A binder to this site on a histone deacetylase from Actinomycetes must reconcile different kinds of chemistry. Charged side chains and exposed backbone need polar partners to replace the water they lose, while neighbouring proline, alanine and aromatic residues call for nonpolar packing.

Target sequence: MTVERVWYAAYGSNLFEKRFTYYRAGGNPPGTPRLYGGFRDPTPPARNCPLSLPGCVYFAGQSPVWSGGVAFYAHRPPPGWPVGAAARGYLLTVGQFSDLMAQEMHRQPGHGPVFDPEEVVRRGSLHLGDGHYETLWHVDDVDGIPVLTFTAPDSPLTVDLTKPSARYLSMLAGGLGESHGWPPDRILHYLSDLPGVRDFWDPEELRTVVDGRSLTGQSPDRPQPSNGPSR

Starting nanobody sequence: QVQLVESGGGLVQPGGSLRLSCVDSRSIGVIIIRNWYRQAPGKERELVAALISGYEPEYADSVKGRFTISRDNAKNTVYLQMRDLKPEDTAVYYCNLRDPLDPEPGPWGQGTQVTVSS

Folding the sequences together gives this model.
Amino acid sequence: MTVERVWYAAYGSNLFEKRFTYYRAGGNPPGTPRLYGGFRDPTPPARNCPLSLPGCVYFAGQSPVWSGGVAFYAHRPPPGWPVGAAARGYLLTVGQFSDLMAQEMHRQPGHGPVFDPEEVVRRGSLHLGDGHYETLWHVDDVDGIPVLTFTAPDSPLTVDLTKPSARYLSMLAGGLGESHGWPPDRILHYLSDLPGVRDFWDPEELRTVVDGRSLTGQSPDRPQPSNGPSR
Amino acid sequence: QVQLVESGGGLVQPGGSLRLSCVDSRSIGVIIIRNWYRQAPGKERELVAALISGYEPEYADSVKGRFTISRDNAKNTVYLQMRDLKPEDTAVYYCNLRDPLDPEPGPWGQGTQVTVSS
């Protein structure tokens, strides 16, 4: 049977469904000059669910949108890196997955890579180009459907780690709470150990970002965070 | 909670073969590291084989070349194919499924007894 659907494993800002929806439906996220074209088929994913990937998330590169390092996935992390990556699975068609990749590479929908999901499964990975998100990985199956993700072609051993911004980490923290139901302390433990975060972030500053992601916008007439941001 | 059912153990002569199975009836939405352990009488539980998607399987030195771990994704089943069995392989064999994001190992099942008679 031809593979027509795949799980997209999102390990970065698309952990937060509202952020993913700009890739799906199009639009201009607040605070960014970028206009997203959306998928050619903007039908919402029939399913989404939390996933645990066997590799590791790390932060590298430099994003004008996020003003800092962004997330990449190492399926075979080097020694000394943590093992385990939190992701959110979205059940997509192959065409929707291609449109997602197109937008990650700043191309229009319909101008994404053409790939065969069965080839990715057979090979374990498929190098489609030298772009930061043009190497596909088959990371496992869920309900008999391949779980795919995309990342950089670079070896993690040679990558220059960079500091992700507070705004980007806040988006990841929100997505982890939404997708995995994690309390702030577990989110903090996860993010604190990741390469790029563990190298450049002070733990107390990171706690402030994680604690503030869900509570800092509650009331403008309160001088301090409401409803237990210290938690 | 993970529901593990190990099977396929039994009595076998030295040099014989067995295939162990482990069925996980609850697996939707989690990618899991899959292990086989064994425990001989009076000894500690030891890792025998580990399977992580995208890695080569790992084996204890005492079983390399004789044991093979594999999975059937459609059936949520992990196998341990054991060949050239020896008396020192006699043990209760347990499968163990780990979420790499959970620092605690999951609960253990009843296991399946493998006995290699002299």

Residues are numbered sequentially along each chain, not by an antibody scheme. The structures and binding outcomes here are all predictions, with no measurements behind them. Each mutant is built on and compared with the running best, initially the starting nanobody, whose binding loops are CDR1, CDR2 and CDR3.

We begin in CDR2 with serine 53 to alanine and tyrosine 55 to serine. The serine hydrogen-bonds to the backbone of target Val139, while the tyrosine bonds to that of target His75 and rests against target Arg76. Consider this pair, which is predicted to leave binding about the same, so the running best stands. Both side-chain bonds disappear, but Ala53 keeps a backbone bond to target His75. The lost bonds may be worth little more than bonds to water.

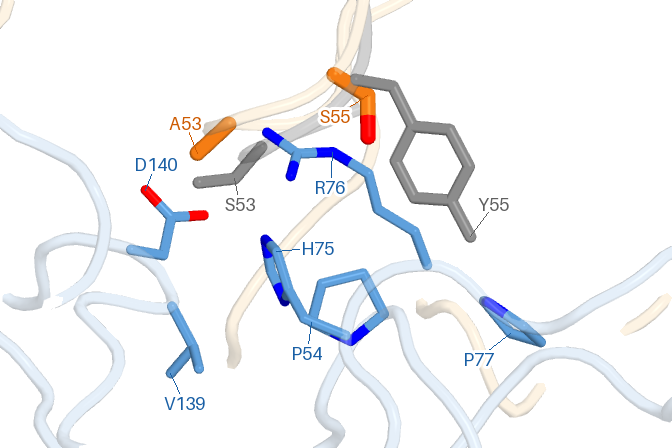
Serine 53 to alanine and tyrosine 55 to serine, with old side chains gray, new ones orange, and target residues including His75, Arg76 and Val139 blue. Throughout, dashed lines are the polar contacts of just the one model drawn; the description keeps to bonds found in a majority of the models.

Next come isoleucine 31 to lysine and aspartate 99 to asparagine. The CDR1 isoleucine lies against target Ser52 and Asp140, and the CDR3 aspartate hydrogen-bonds to that same serine. Predicted consequence of these swaps: weakened binding. No reliable pose emerges, but a charged lysine may fit poorly where a nonpolar side chain packs.

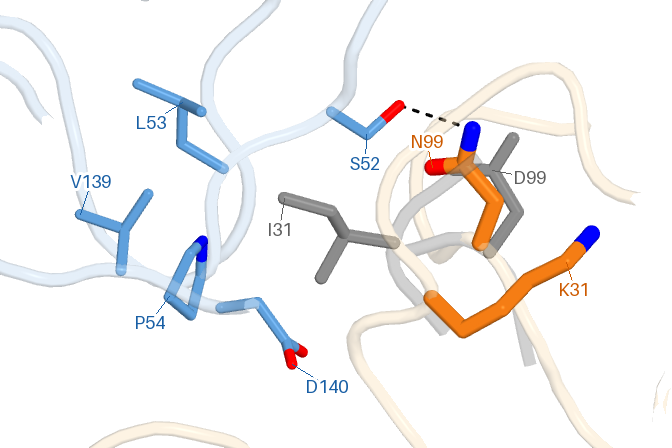
Isoleucine 31 to lysine and aspartate 99 to asparagine, with target Ser52, Pro54 and Asp140.

Now take serine 53 to tyrosine and leucine 101 to glycine. The serine sits among target His75, Val139 and Asp140, while the CDR3 leucine nestles among target Ser52, Gly84, Ala85, Ala86, Trp182 and Tyr190. This mutant weakens predicted binding and cannot be placed with confidence. Glycine would plausibly leave the leucine's pocket empty, and tyrosine may crowd its neighbours.

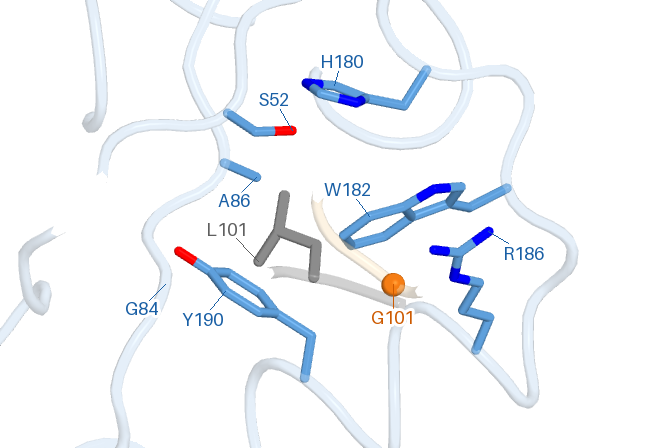
Leucine 101 to glycine, overlaid on the earlier pose, with target Ala86, Trp182 and Tyr190.

Isoleucine 28 to valine accompanies proline 100 to tryptophan. The CDR1 isoleucine only grazes target Arg47 and Asp143, whereas the CDR3 proline meets target Ser52 and Gly84. Consider this combination, which tends to worsen modelled binding. Its pose is uncertain, though replacing a compact, rigid proline with a bulky indole could distort the loop carrying binder Leu101.

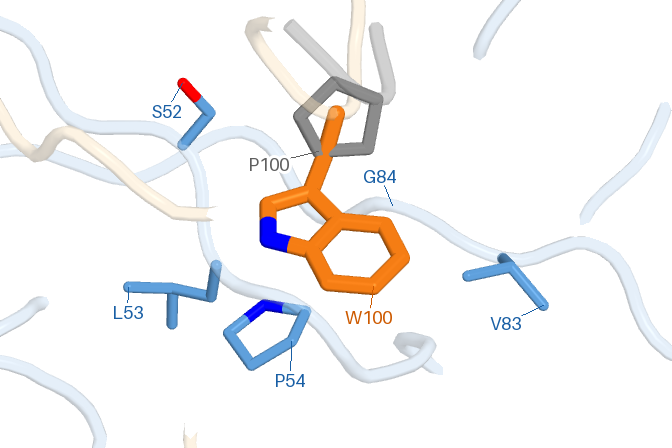
Proline 100 to tryptophan, with target Ser52, Pro54 and Gly84.

Another mutant changes the lightly engaged isoleucine 28 to threonine and, in CDR2, glycine 54 to arginine. The glycine's backbone hydrogen-bonds to target Arg76. Predicted consequence: greatly strengthened binding, making this the running best. Binder Arg54 lies against target His138, and binder Pro100 trades target Gly84 for Leu53 and Pro54. However, binder Arg34 loses its salt bridge to target Asp140, and binder Ile52 leaves target Pro54. Since Thr28 remains peripheral, the arginine's reach is the likelier explanation.

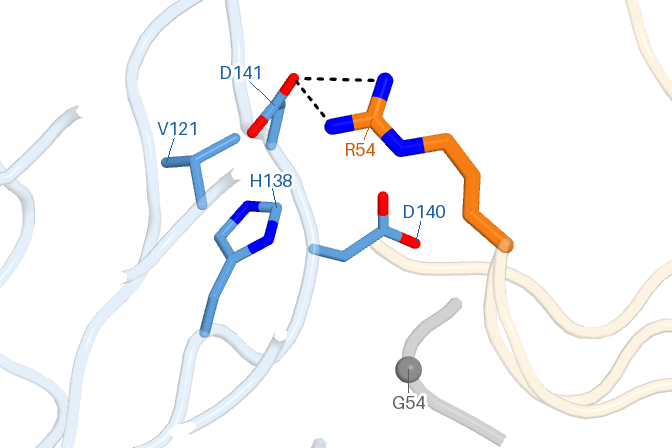
Glycine 54 to arginine, with the old binder overlaid on the new pose beside target Val121, His138 and Asp140.

Arginine 54 to glycine then comes with glutamate 56 to aspartate. The arginine contacts target His138, while the nearby glutamate has no lasting partner. These swaps weaken computed binding. The glycine's bond to target Arg76 and binder Arg34's salt bridge both return, apparently without repaying the loss, which supports a role for the arginine side chain at 54.

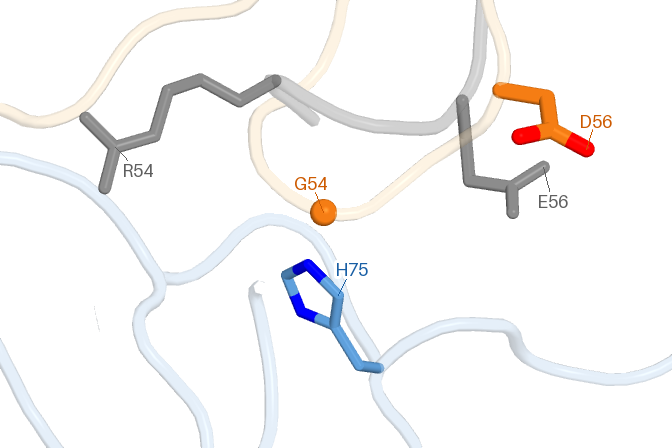
Arginine 54 to glycine and glutamate 56 to aspartate, with the old binder overlaid on the new pose near target His75.

Serine 53 to phenylalanine, proline 100 to threonine and leucine 101 to arginine arrive together. The serine now only brushes the target, the proline covers target Ser52 through Pro54, and the leucine occupies its pocket. Consider this trio, which is expected to worsen binding sharply. No dependable pose results. Burying a charge in the largely nonpolar pocket is one likely cost, though any of the swaps could contribute.

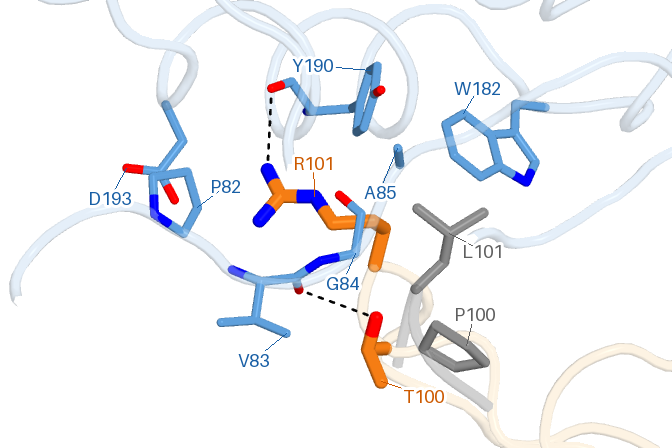
Leucine 101 to arginine and proline 100 to threonine, with target Gly84, Trp182 and Tyr190.

Take isoleucine 31 to asparagine, tyrosine 55 to glycine and leucine 101 to histidine. Here the isoleucine touches target Asp140 and Val142, the tyrosine has no stable contact, and the leucine meets target Trp182 and Tyr190. Predicted consequence: much weaker binding. The complex is unresolved, but making both aliphatic residues polar probably sacrifices hydrophobic burial.

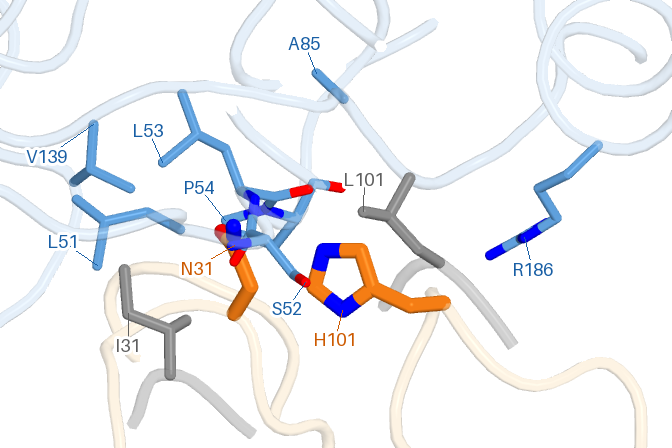
Leucine 101 to histidine and isoleucine 31 to asparagine, overlaid on the earlier pose, with target Ser52, Ala85 and Val139.

Tyrosine 55 to histidine and aspartate 99 to asparagine replace an unengaged ring and a hydrogen-bond partner of target Ser52. The pair has essentially no effect on predicted binding and is not kept. Binder His55 bonds to target His138 and the backbone of target Val121, showing that added contacts need not pay. Binder Asn99 preserves the serine bond, suggesting that its charge is dispensable and that Lys31 is the likelier liability in the earlier pairing.

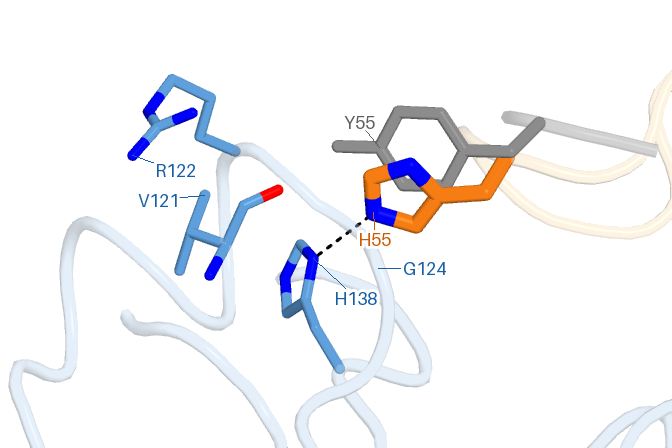
Tyrosine 55 to histidine, with target Val121, Gly124 and His138.

Serine 53 to aspartate is paired with arginine 98 to phenylalanine in CDR3. The serine skims target His75 and Val139, and the arginine just reaches target Val83. Consider this mutant, which tends to worsen computed binding. Its Asp53 hydrogen-bonds to target His75 and forms a salt bridge with target Arg76, while its Phe98 finds no consistent partner. These contacts do not explain the decline, although stripping water from a carboxylate may be costly.

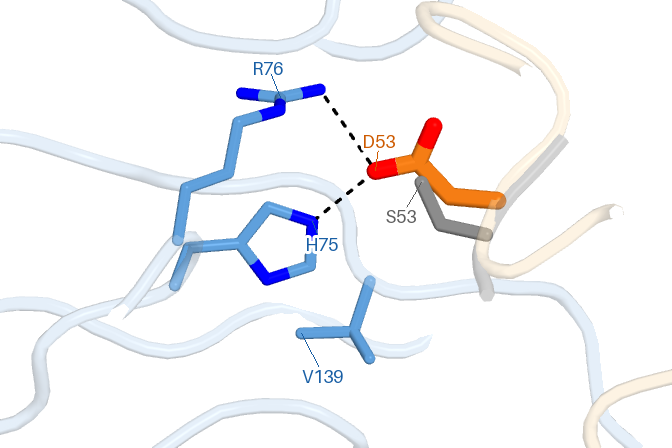
Serine 53 to aspartate, with target His75, Arg76 and Val139.

Arginine 54 to asparagine and leucine 101 to tyrosine alter the contacts with target His138 and the nonpolar pocket, respectively. Predicted consequence: severely weakened binding. Without a trustworthy pose, we can only infer that asparagine is too short, tyrosine too large, or both.

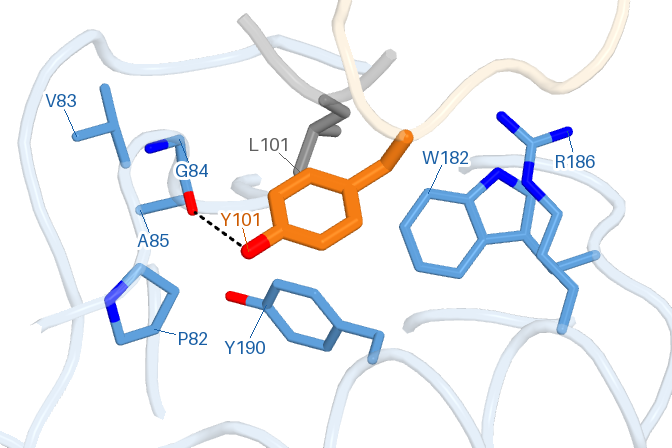
Leucine 101 to tyrosine, with target Ala85, Trp182 and Tyr190.

Tyrosine 55 to arginine joins two CDR3 swaps, proline 103 to lysine and proline 105 to glutamate. None of the old residues holds a persistent target contact. Together the swaps improve predicted binding, and all enter the running best. Binder Arg55 hydrogen-bonds to the backbones of target Pro54 and His75 and lies along target Arg76. Binder Ile52 regains target Pro54, while binder Leu101 loses a backbone bond to target Arg186. With the new CDR3 residues unengaged, the arginine's long reach to backbone carbonyls is the likeliest contributor.

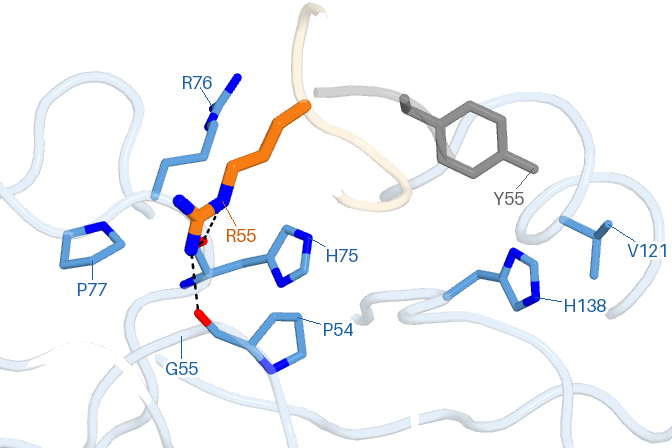
Tyrosine 55 to arginine, with target Pro54, His75 and Arg76.

Isoleucine 32 to tyrosine in CDR1 and arginine 98 to isoleucine also replace residues without stable target partners. Consider this pair, which tends to improve modelled binding and becomes the running best. Neither new side chain engages the target, yet binder Gly29 and Ile31 gain backbone-to-backbone bonds with target Ser52, and binder Val30 settles against it. The benefit may be indirect, through loop shape, and cannot be assigned to either swap.

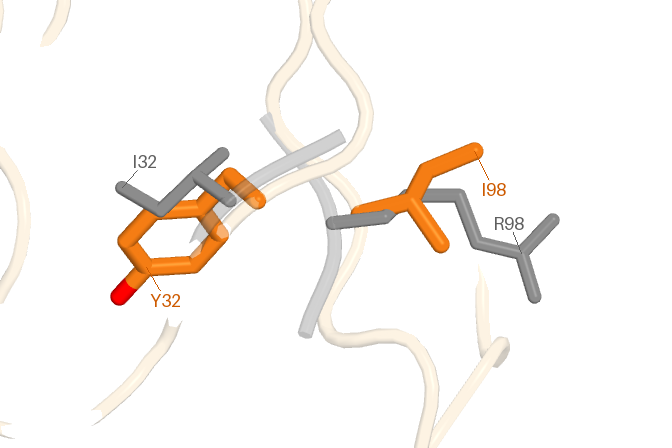
Arginine 98 to isoleucine and isoleucine 32 to tyrosine, with no target residue near enough to draw.

Now combine glycine 29 to aspartate, isoleucine 31 to leucine and proline 100 to arginine. The glycine and isoleucine bond to target Ser52, the isoleucine also touches target Pro54, Val139 and Asp140, and the proline rests on target Leu53 and Pro54. This mutant greatly weakens predicted binding. No convincing pose emerges, but added charge and altered shape may disrupt the close fit along this target strand.

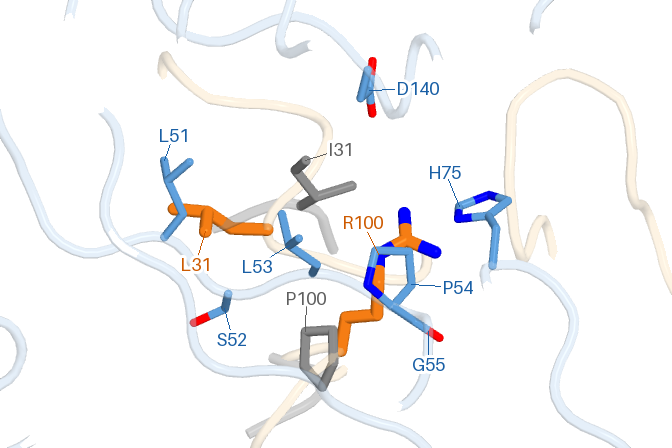
Isoleucine 31 to leucine and proline 100 to arginine, overlaid on the earlier pose, with target Ser52, Pro54 and Asp140.

The best design overall carries Thr28, Tyr32, Arg54, Arg55, Ile98, Lys103 and Glu105. Its interface is confidently modelled, and it is predicted to bind far better than the start.

Final sequence: QVQLVESGGGLVQPGGSLRLSCVDSRSTGVIYIRNWYRQAPGKERELVAALISRREPEYADSVKGRFTISRDNAKNTVYLQMRDLKPEDTAVYYCNLIDPLDKEEGPWGQGTQVTVSS

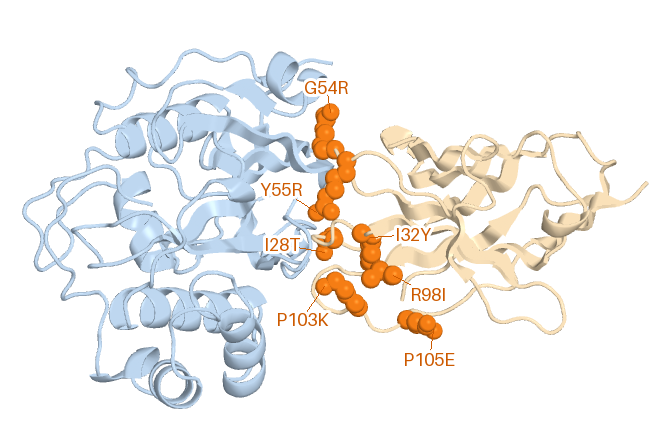
The whole final complex, with the target pale blue, the binder pale orange and side chains that differ from the start as orange spheres.

The predictions favor a binder with leucine at 101, beside target Trp182 and Tyr190, and a compact proline at 100. In CDR1, they favor glycine at 29 and nonpolar isoleucine at 31, both pairing with the backbone of target Ser52. CDR2 appears best served by a small, neutral residue at 53 and long hydrogen-bond donors at 54 and 55, where arginines reach target His138 and His75, respectively. Binder Arg34 and Arg71 complement the charge of target Asp140, while position 99 can bond to target Ser52 with or without a charge.

Although every swap comes in combination, the predictions argue against emptying, overfilling or charging the leucine's pocket, against bulk at binder positions 53 and 100, and against polar side chains at binder position 31.